The target was ornithine carbamoyltransferase from Bartonella, and the starting binder was an antibody Fv with a heavy chain (HC) and a light chain (LC), each numbered sequentially from its first residue.

Target sequence: MQLGYSETIADTARVLSRFVDIVILRTTKHQRMLELAQYAQIPVINALTDDTHPCQILADILTYEEHRGPITGKILAWLGDGNNVLHSLIEAAALFGFHLHVATPKGSEPQEQFLHWARERGAYLTLTHKSSKSSSRC

Starting binder: VH: EVQLQQFGAELVKPGASVKISCKASGYTFTDHYMDWVKQSHGKSLEWIGDINPEDGETVYNQKFKGKATLTVDKSSSTAYMELRSLTSEDTAIYYCARNVNGSLDHWGQGTSVTVSS VL: DIVMTQSPSSLSVSAGEKVTMSCKSSQSSYILGYDFNGLAWYQQKPGQPPKLLISGFLIRESGVPDRFTGSGSGTDFTLTISSVQAEDLAVYYCQNLDVEQSTFGAGTKLELK

Computed backbone of the complex, before any changes:
């Protein structure tokens, strides 16, 4: 049993819970997602299951607002490959007024037309990538 | 309107302790961590630590472990910092600041602590 | 310990000029292997507490003029003022956002000449 994985995921969940209000994670590593959700104090949404659809993002936003208050001004983080669900989320950022941090592997970025459309309407979007320094021993 | 009320000045002798307060209003006190920051005259800002008002859990800058103690009183929405064993190096302005998503979006006016005989 | 290095230590510019100032972190921040923009910028005028300008994720705070822009990633961050106004005379601090130990830079003092 590698106890280091569990402790590392718990620390990641604590960091995420301090900096963002919702995490949307697109990952094939189901166990990692379940462990993260266990320790996080914020919603963790898996965007890979059942080909998540734009309507599901709207439902998730409505559920958040029912339990946690308005989503306007909140910070959402997307981690993983960009897809049409990410594009819908970018559009939702402009419509609902939340801030969206988008982190993708290089080559999997959202299409510029969606970024441009949302920014013209006042959305705050940041775009970062998977670190090339992931081979560091630290 | 979010407000963090600190009172203006404390004059204390070396070796003594002081407890300064930060009363929060305009938001739900337990929803956000409270940070404390030191600023000596003519110098940069130093992060002292933070406290989660919900459960009282604290994290301290290693430099201030043993020097500062952070507490809260949920019923009065007030955060406190006690500084012990005061020396002249502790003379500074001490700020409380509300932590929202890691950033300090509202700051108190600061309490000036002067350590002198 | 994370060291935040700001440069230059001071700037003297004319009103209307563009200003850039740098903040470099000794270490990158990562979440699940992705770069994390965990840095904030503060403005401090004499006799006042610091004021948040740019929160984490390069978000300009409400009420902050759009001439203030944060940029950068990894370890290198920049605050840009596109056209300096007289009221922008202040010391600017960056802060590394970390749950275990947060660190401020030494500041960049902006003066109008």
């Amino acid at each position: 049993m590698q106890l280091g994985y569990s402790e590392t995921i718990a620390d990641t969940a604590r960091v995420l819970s301090r900096f963002v209000d919702i995490v949307i994670l697109r990952t094939t590593k189901h166990q990692r997602m379940l462990e993260l959700a266990q320790y996080a104090q914020i919603p963790v949404i898996n965007a890979l299951t059942d080909d998540t659809h734009p309507c599901q993002i709207l439902a998730d936003i409505l559920t958040y607002e029912e339990h946690r208050g308005p989503i306007t001004g909140k910070i959402l983080a997307w981690l993983g490959d960009g897809n049409n669900v990410l594009h819908s989320l970018i559009e939702a950022a402009a419509l609902f007024g939340f801030h969206l941090h988008v982190a993708t592997p290089k080559g999997s970025e959202p299409q510029e037309q969606f970024l441009h459309w949302a920014r013209e309407r006042g959305a705050y979007l940041t775009l970062t990538h998977k670190s090339s320094k992931s081979s560091s021993r630290c | 309107e979010v407000q963090l009320q600190q009172f203006g000045a404390e004059l204390v002798k070396p070796g003594a302790s002081v407890k300064i307060s930060c009363k929060a209003s305009g938001y739900t006190f337990t929803d956000h961590y409270m940070d404390w920051v030191k600023q000596s005259h003519g110098k940069s800002l130093e992060w002292i630590g933070d406290i989660n008002p919900e459960d009282g859990e604290t994290v301290y800058n290693q430099k201030f472990k043993g020097k500062a103690t952070l507490t809260v009183d949920k019923s009065s929405s007030t955060a406190y910092m006690e500084l012990r064993s005061l020396t002249s190096e502790d003379t500074a302005i001490y700020y409380c600041a509300r932590n929202v998503n890691g950033s300090l979006d509202h700051w108190g006016q600061g309490t000036s602590v002067t350590v002198s005989s | 310990d994370i060291v935040m290095t700001q440069s230059p230590s001071s700037l003297s510019v004319s009103a209307g000029e563009k200003v850039t100032m740098s903040c470099k972190s000794s270490q990158s921040s990562y979440i699940l292997g992705y770069d994390f923009n965990g840095l904030a910028w503060y403005q401090q005028k004499p006799g006042q507490p610091p004021k948040l300008l740019i929160s984490g994720f390069l978000i300009r705070e409400s009420g902050v003029p759009d001439r203030f822009t944060g940029s950068g990633s990894g370890t290198d961050f920049t605050l840009t003022i596109s056209s300096v106004q007289a009221e922008d005379l202040a010391v600017y601090y960056c802060q590394n956002l970390d749950v275990e130990q947060s660190t401020f830079g030494a500041g960049t003092k902006l003066e109008l000449k």

All structures and binding effects described here were computed; none was measured.

## HC N101H with LC R60P

For the HC N101H and LC R60P variant, binding to the target probably persisted unchanged, so the template stayed as it was. HC N101, in CDR-H3, rested against target F19 and I75. Its histidine replacement kept both neighbors, reached target V20 as well, and formed a hydrogen bond to target D21. LC R60, in CDR-L2, had only grazed target Y124, whereas P60 settled against it. The contacts do not explain why these additions brought no predicted gain.

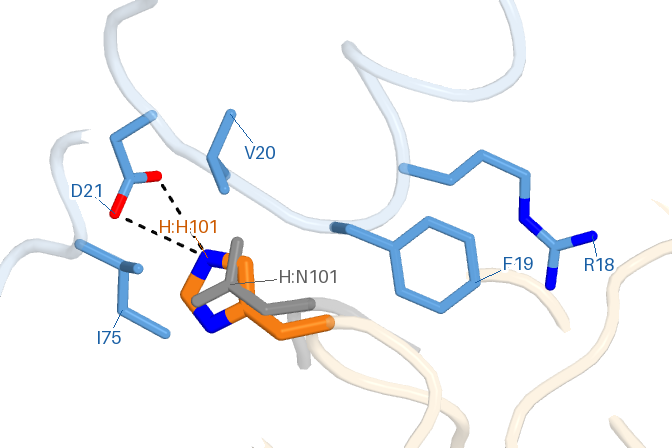
Close-up of HC N101H with target residues R18, F19, V20, D21 and I75; the old side chain is gray, the new one orange and the target blue. Only one of the repeated predictions is pictured each time, with dashes for its possible hydrogen bonds; the discussion ignores those that don't recur across predictions.

## HC Y33H with LC S29R

Binding affinity following HC Y33H and LC S29R was predicted to turn out higher, and the pair was carried into the template. HC Y33, in CDR-H1, lay against target R18, and H33 held the same position. LC S29, in CDR-L1, had no lasting contact with the target; R29 made light contact with target V15 and F19. Nearby, LC I31 gained target T12 and LC F36 gained target L16. LC D35 exchanged a hydrogen bond from its backbone to target T128 for one from its side chain. Histidine may have served at position 33 because it is also aromatic, but the two mutations were not separated, so neither can be given the credit.

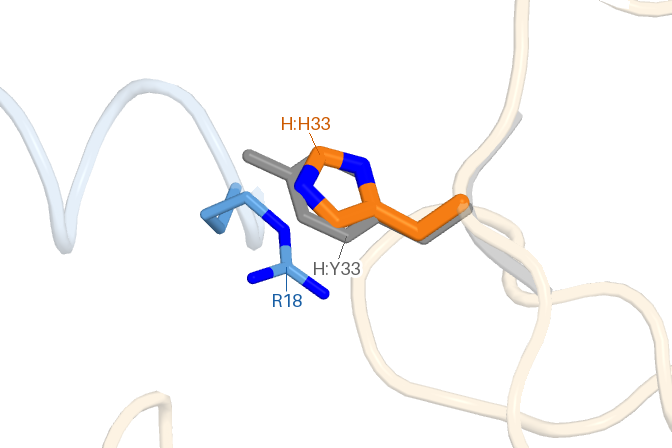
Close-up of HC Y33H with target residue R18.

## LC Y30L with LC F57P

Due to LC Y30L and LC F57P, the interaction was undermined, according to the prediction, and the template was retained. At position 30, in CDR-L1, tyrosine had lightly touched target S131 and C138, and leucine sat more firmly against S131. At position 57, in CDR-L2, the change was greater: phenylalanine had covered target F19, V20, I75 and H101, while proline kept no steady contact. The likeliest cause is the loss of that large aromatic surface, although the pair was tested only together.

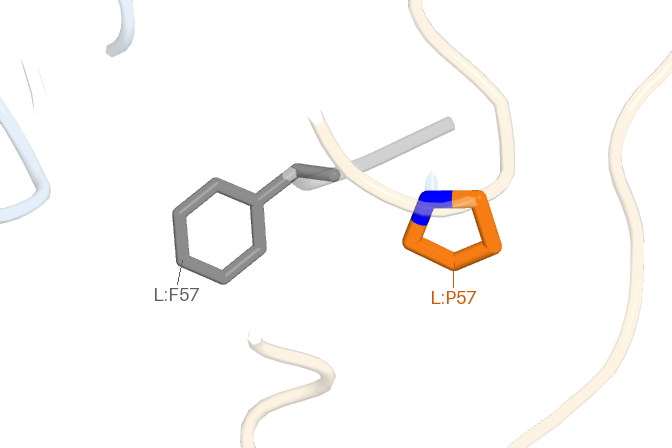
Close-up of LC F57P, with the old binder laid onto the new pose; no target residue is close enough to be drawn.

## LC Y30E with LC L97R

Summary for LC Y30E and LC L97R: a predicted setback, with the template left in place. E30 formed hydrogen bonds to target S131 and S134, which Y30 had not done. LC L97, in CDR-L3, had rested on target F19. R97 still did, but it also brought a positive charge close to target R18. Repulsion between these like charges may have outweighed the new hydrogen bonds, though the result belongs to the pair.

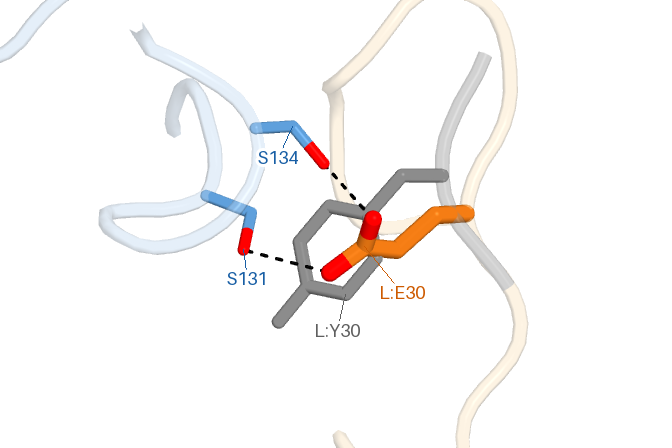
Close-up of LC Y30E with target residues S131 and S134.

## HC N101M with LC D35A

It seems from the prediction that HC N101M and LC D35A, when placed in the template, were strongly unfavorable to binding; neither was kept. HC N101 had contacted target F19 and I75 and hydrogen-bonded to D21. M101 held F19 and added V20, but lost I75 and the hydrogen bond. LC D35, in CDR-L1, had used its side chain to hydrogen-bond with target T128 and lie against it. A35 kept only backbone hydrogen bonds, to T128 and H129. Alanine was probably too short to replace the aspartate's contact with T128, but the share of each mutation in this large loss is unknown.

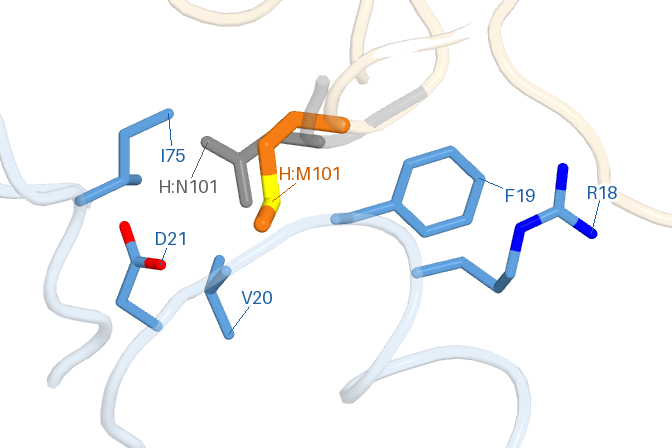
Close-up of HC N101M with target residues R18, F19, V20, D21 and I75.

## LC L32Y

For the LC L32Y variant, binding to the target probably persisted unchanged, and the template remained the same. L32, in CDR-L1, had made only light contact with a scattered group of target residues, including L25, L36 and L79. Y32 made firmer contact with target T12, L25 and L79. Elsewhere, LC I31 lost T12 and HC N101 lost its hydrogen bond to D21. These losses may have offset what the larger aromatic side chain gained.

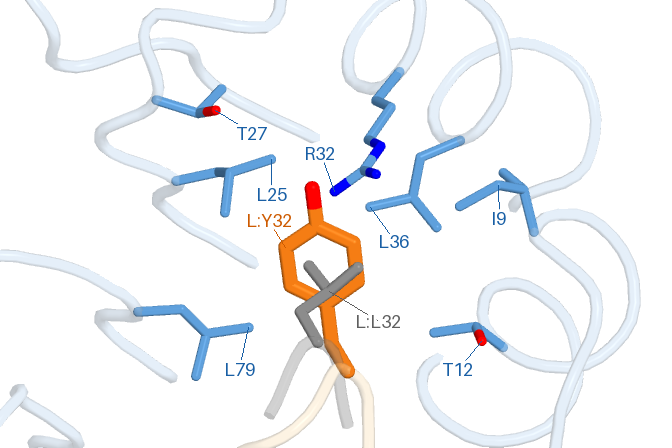
Close-up of LC L32Y with target residues I9, T12, L25, T27, R32, L36 and L79.

## LC G33H

Binding affinity following LC G33H was predicted to turn out unchanged, so the mutation was not adopted. G33, in CDR-L1, has no side chain and had come only lightly near target K130 and S136. H33 lay against K130 and shared a backbone-to-backbone hydrogen bond with target S131. At the same time, LC I31 lost its contact with target T12. The histidine's extra contact was perhaps worth little because it fell on a charged lysine, a residue that usually favors water.

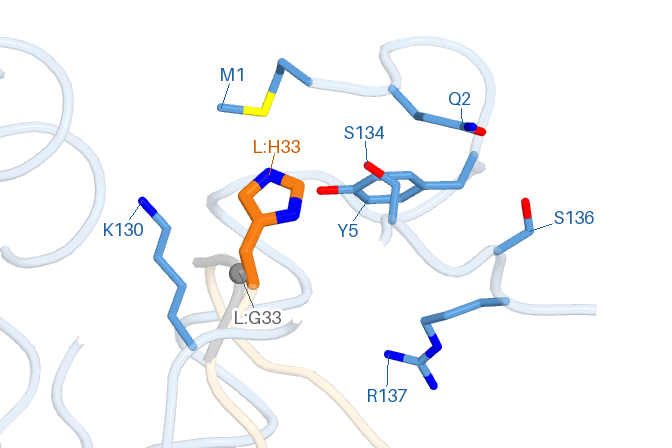
Close-up of LC G33H with target residues M1, Q2, Y5, K130, S134, S136 and R137.

## LC D35E with LC N37T

Due to LC D35E and LC N37T, the interaction was reinforced, by prediction, and both mutations entered the template. D35 had hydrogen-bonded to target T128 through its side chain. E35 still lay against T128, while its backbone formed hydrogen bonds to target H101, T128 and H129. N37, also in CDR-L1, had no steady contact; T37 lightly touched target H101, T126 and T128. LC F36 moved off F19 and onto target A77 and L79. Glutamate keeps the negative charge of aspartate and adds length, which may have suited this site, but the gain cannot be divided between the two mutations.

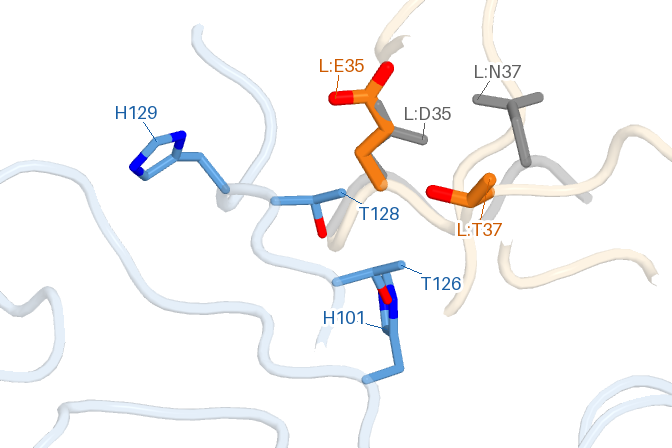
Close-up of LC D35E and LC N37T with target residues H101, T126, T128 and H129.

## LC F57V with LC V99Y

Summary for LC F57V and LC V99Y: a predicted setback, and the template was unaltered. F57 had covered target V20, I75 and H101, but V57 made no steady contact. LC V99, in CDR-L3, had touched target V15, R18 and F19, and Y99 held only V15. Valine is nonpolar like phenylalanine but much smaller, so it probably could not fill the same space. The tyrosine may also have contributed to the loss.

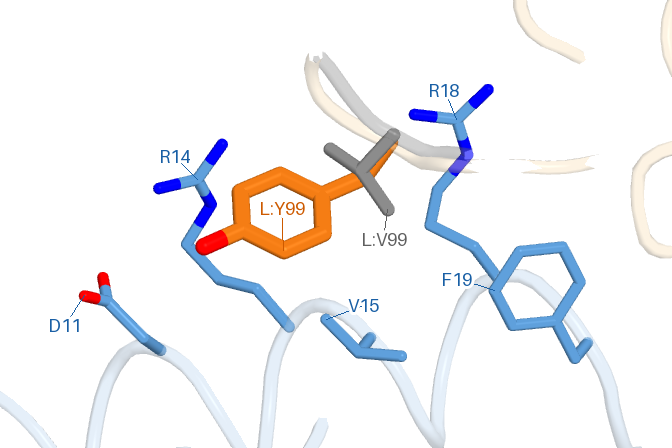
Close-up of LC V99Y with target residues D11, R14, V15, R18 and F19.

## LC G38L

It seems from the prediction that LC G38L, when placed in the template, was favorable to binding, and the mutation was carried forward. G38, near the end of CDR-L1, had no steady contact with the target. L38 lay against target F19. Because this mutation was made alone, the predicted gain can be assigned to it, and the likely reason is the added contact between two nonpolar side chains.

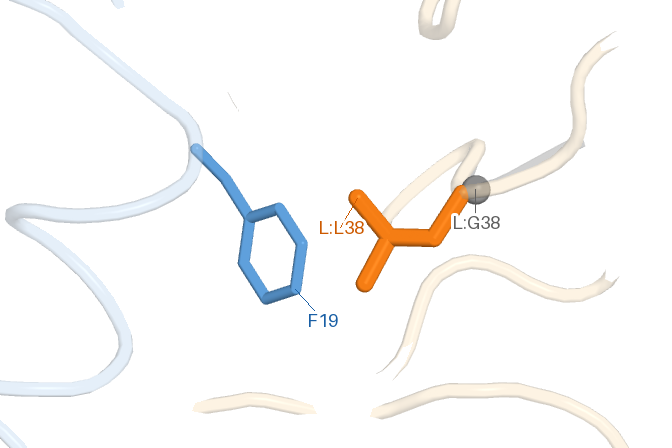
Close-up of LC G38L with target residue F19.

## LC F36N with LC L97R

For the LC F36N and LC L97R variant, binding to the target probably deteriorated, and by a wide margin; the template was kept. F36, in CDR-L1, had been in contact with target L16, A77, L79 and H101. N36 had no steady contact with any of them. R97 again rested on target F19 with its positive charge close to target R18. A small polar asparagine is a poor substitute for an aromatic ring among nonpolar residues, which probably explains much of the loss, though R97 may have added to it.

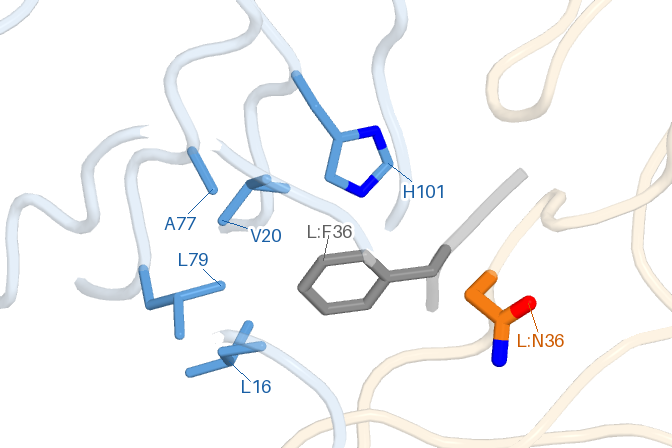
Close-up of LC F36N with target residues L16, V20, A77, L79 and H101.

## HC G102P with LC I59T

Binding affinity following HC G102P and LC I59T was predicted to turn out far lower, so the template did not change. HC G102, in CDR-H3, had shared a backbone-to-backbone hydrogen bond with target R18. P102 lost it and sat against F19 instead. The neighboring HC N101 left F19 and I75 for R18. LC I59, in CDR-L2, had lain against target I75 and H99, while T59 formed a hydrogen bond to H99 and gave up both earlier contacts. The missing backbone hydrogen bond is one plausible cause, but the contribution of I59T was not isolated.

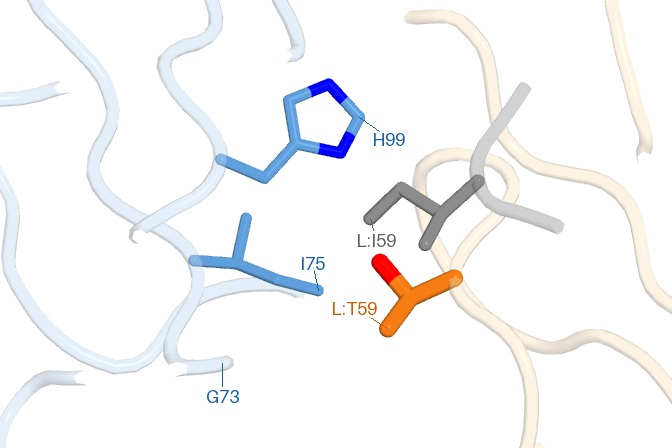
Close-up of LC I59T with target residues G73, I75 and H99.

## LC Y34H

Due to LC Y34H, the interaction was undermined, according to the prediction, and tyrosine stayed in the template. Y34, in CDR-L1, had spread over target L79, G80, A103, T104 and K130. H34 kept L79, A103 and K130 but lost G80 and T104. With no other mutation present, the loss can be assigned to this one. Histidine is aromatic too, but smaller, and probably covered less of the surface.

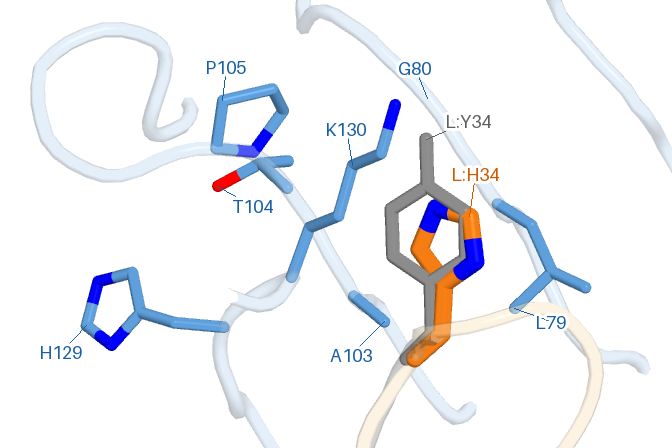
Close-up of LC Y34H with target residues L79, G80, A103, T104, P105, H129 and K130.

## LC Y34V with LC F36K

Summary for LC Y34V and LC F36K: a large predicted setback, and neither mutation was retained. V34 gave up all five of tyrosine's neighbors and touched only target T128. K36 made no steady contact where F36 had met target L16, A77, L79 and H101. The modelled pose also shifted, and LC E35 lost its backbone hydrogen bonds to H101 and T128. A charged lysine was probably ill suited to a largely nonpolar site, although the two mutations cannot be separated.

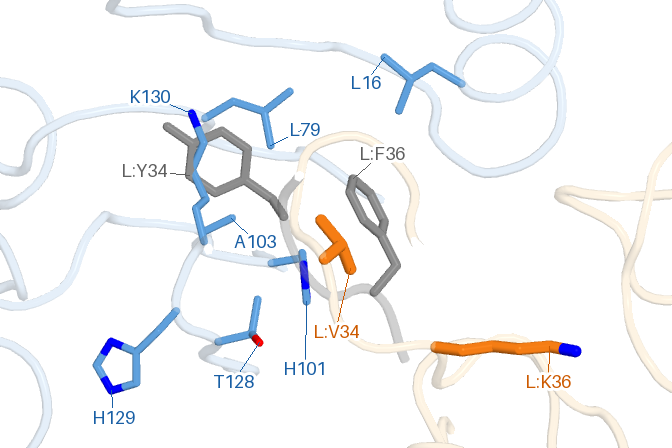
Close-up of LC Y34V and LC F36K with target residues L16, L79, H101, A103, T128, H129 and K130.

## LC F57E with LC D98F

It seems from the prediction that LC F57E and LC D98F, when placed in the template, were strongly unfavorable to binding; both were dropped. E57 hydrogen-bonded to target H101 and made contact with F19, but lost V20 and I75. LC D98, in CDR-L3, had only brushed target F19, and F98 found no steady contact. LC E35 also lost its contacts with target T128. A charged side chain was probably a poor replacement for phenylalanine beside V20 and I75, though D98F was present as well.

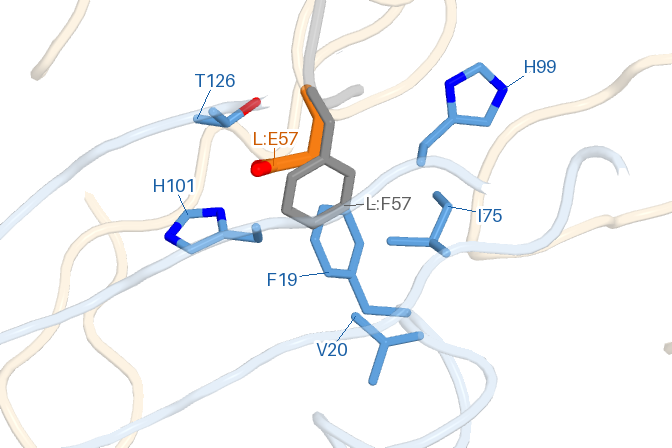
Close-up of LC F57E with target residues F19, V20, I75, H99, H101 and T126.

## LC Y30N with LC Y34D

For the LC Y30N and LC Y34D variant, binding to the target probably deteriorated, and the template was kept. N30 lost the contact that Y30 had made with target S131. D34 formed hydrogen bonds to target H101 and T128 and stayed near A103, but lost L79, G80, T104 and K130. LC E35 no longer contacted T128. The new hydrogen bonds probably did not make up for the broad aromatic surface of Y34, with Y30N possibly adding to the loss.

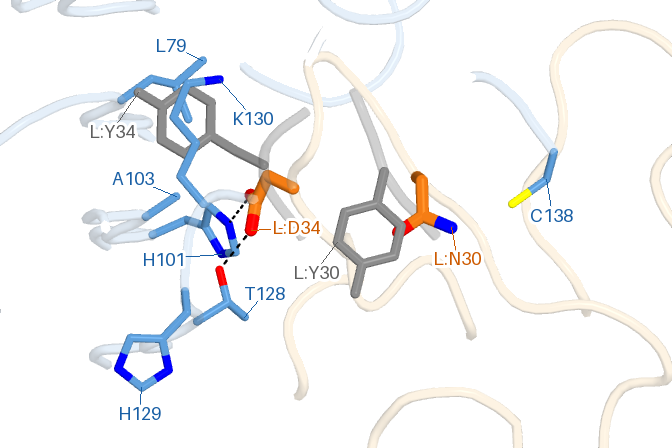
Close-up of LC Y34D and LC Y30N with target residues L79, H101, A103, T128, H129, K130 and C138.

## The final binder

The best candidate was the one completed by LC G38L. It carried HC Y33H and LC S29R, D35E, N37T and G38L, and was predicted to bind far better than the starting binder.

Final binder: VH: EVQLQQFGAELVKPGASVKISCKASGYTFTDHHMDWVKQSHGKSLEWIGDINPEDGETVYNQKFKGKATLTVDKSSSTAYMELRSLTSEDTAIYYCARNVNGSLDHWGQGTSVTVSS VL: DIVMTQSPSSLSVSAGEKVTMSCKSSQSRYILGYEFTLLAWYQQKPGQPPKLLISGFLIRESGVPDRFTGSGSGTDFTLTISSVQAEDLAVYYCQNLDVEQSTFGAGTKLELK

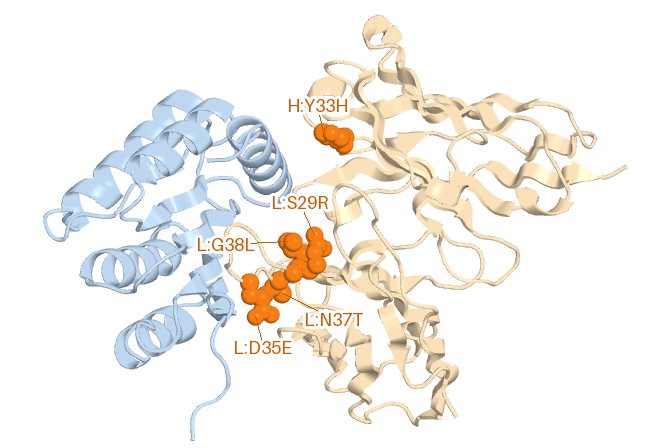
The whole final complex, with the target pale blue, the binder pale orange and the side chains that differ from the start shown as orange spheres.

## What this target wants from a binder

The predictions favor a light chain that presents large nonpolar and aromatic side chains to the target. LC F36 meets L16, A77, L79 and H101, and LC F57 meets V20, I75 and H101. Every replacement tried at these two positions accompanied a predicted loss, whether it was small, polar or charged, though always beside a second mutation. The evidence is clearer at two other positions. LC Y34 should remain a tyrosine, since even histidine alone was predicted to weaken binding, and a leucine at LC 38 adds useful contact with F19.

Around T128 and H129, the predictions favor a side chain at LC 35 that is long and acidic, combined with backbone hydrogen bonds. Glutamate did well there alongside N37T, and alanine did badly alongside HC N101M.

Target R18 calls for a negative charge and close backbone contact. In the model, HC D50 forms a salt bridge with it and HC G102 a backbone hydrogen bond, while H33 lies against it. D50 was never varied, and G102 only together with LC I59T, so their importance is inferred. Arginine at LC 97 is best avoided, because both candidates that placed its positive charge near R18 were predicted to be worse, though each carried another mutation.

Some positions appear more tolerant. LC L32Y and G33H made little predicted difference, nor did HC N101H with LC R60P. New contacts there did not bring stronger predicted binding, so a contact gained is best weighed by what it touches and by what is lost nearby.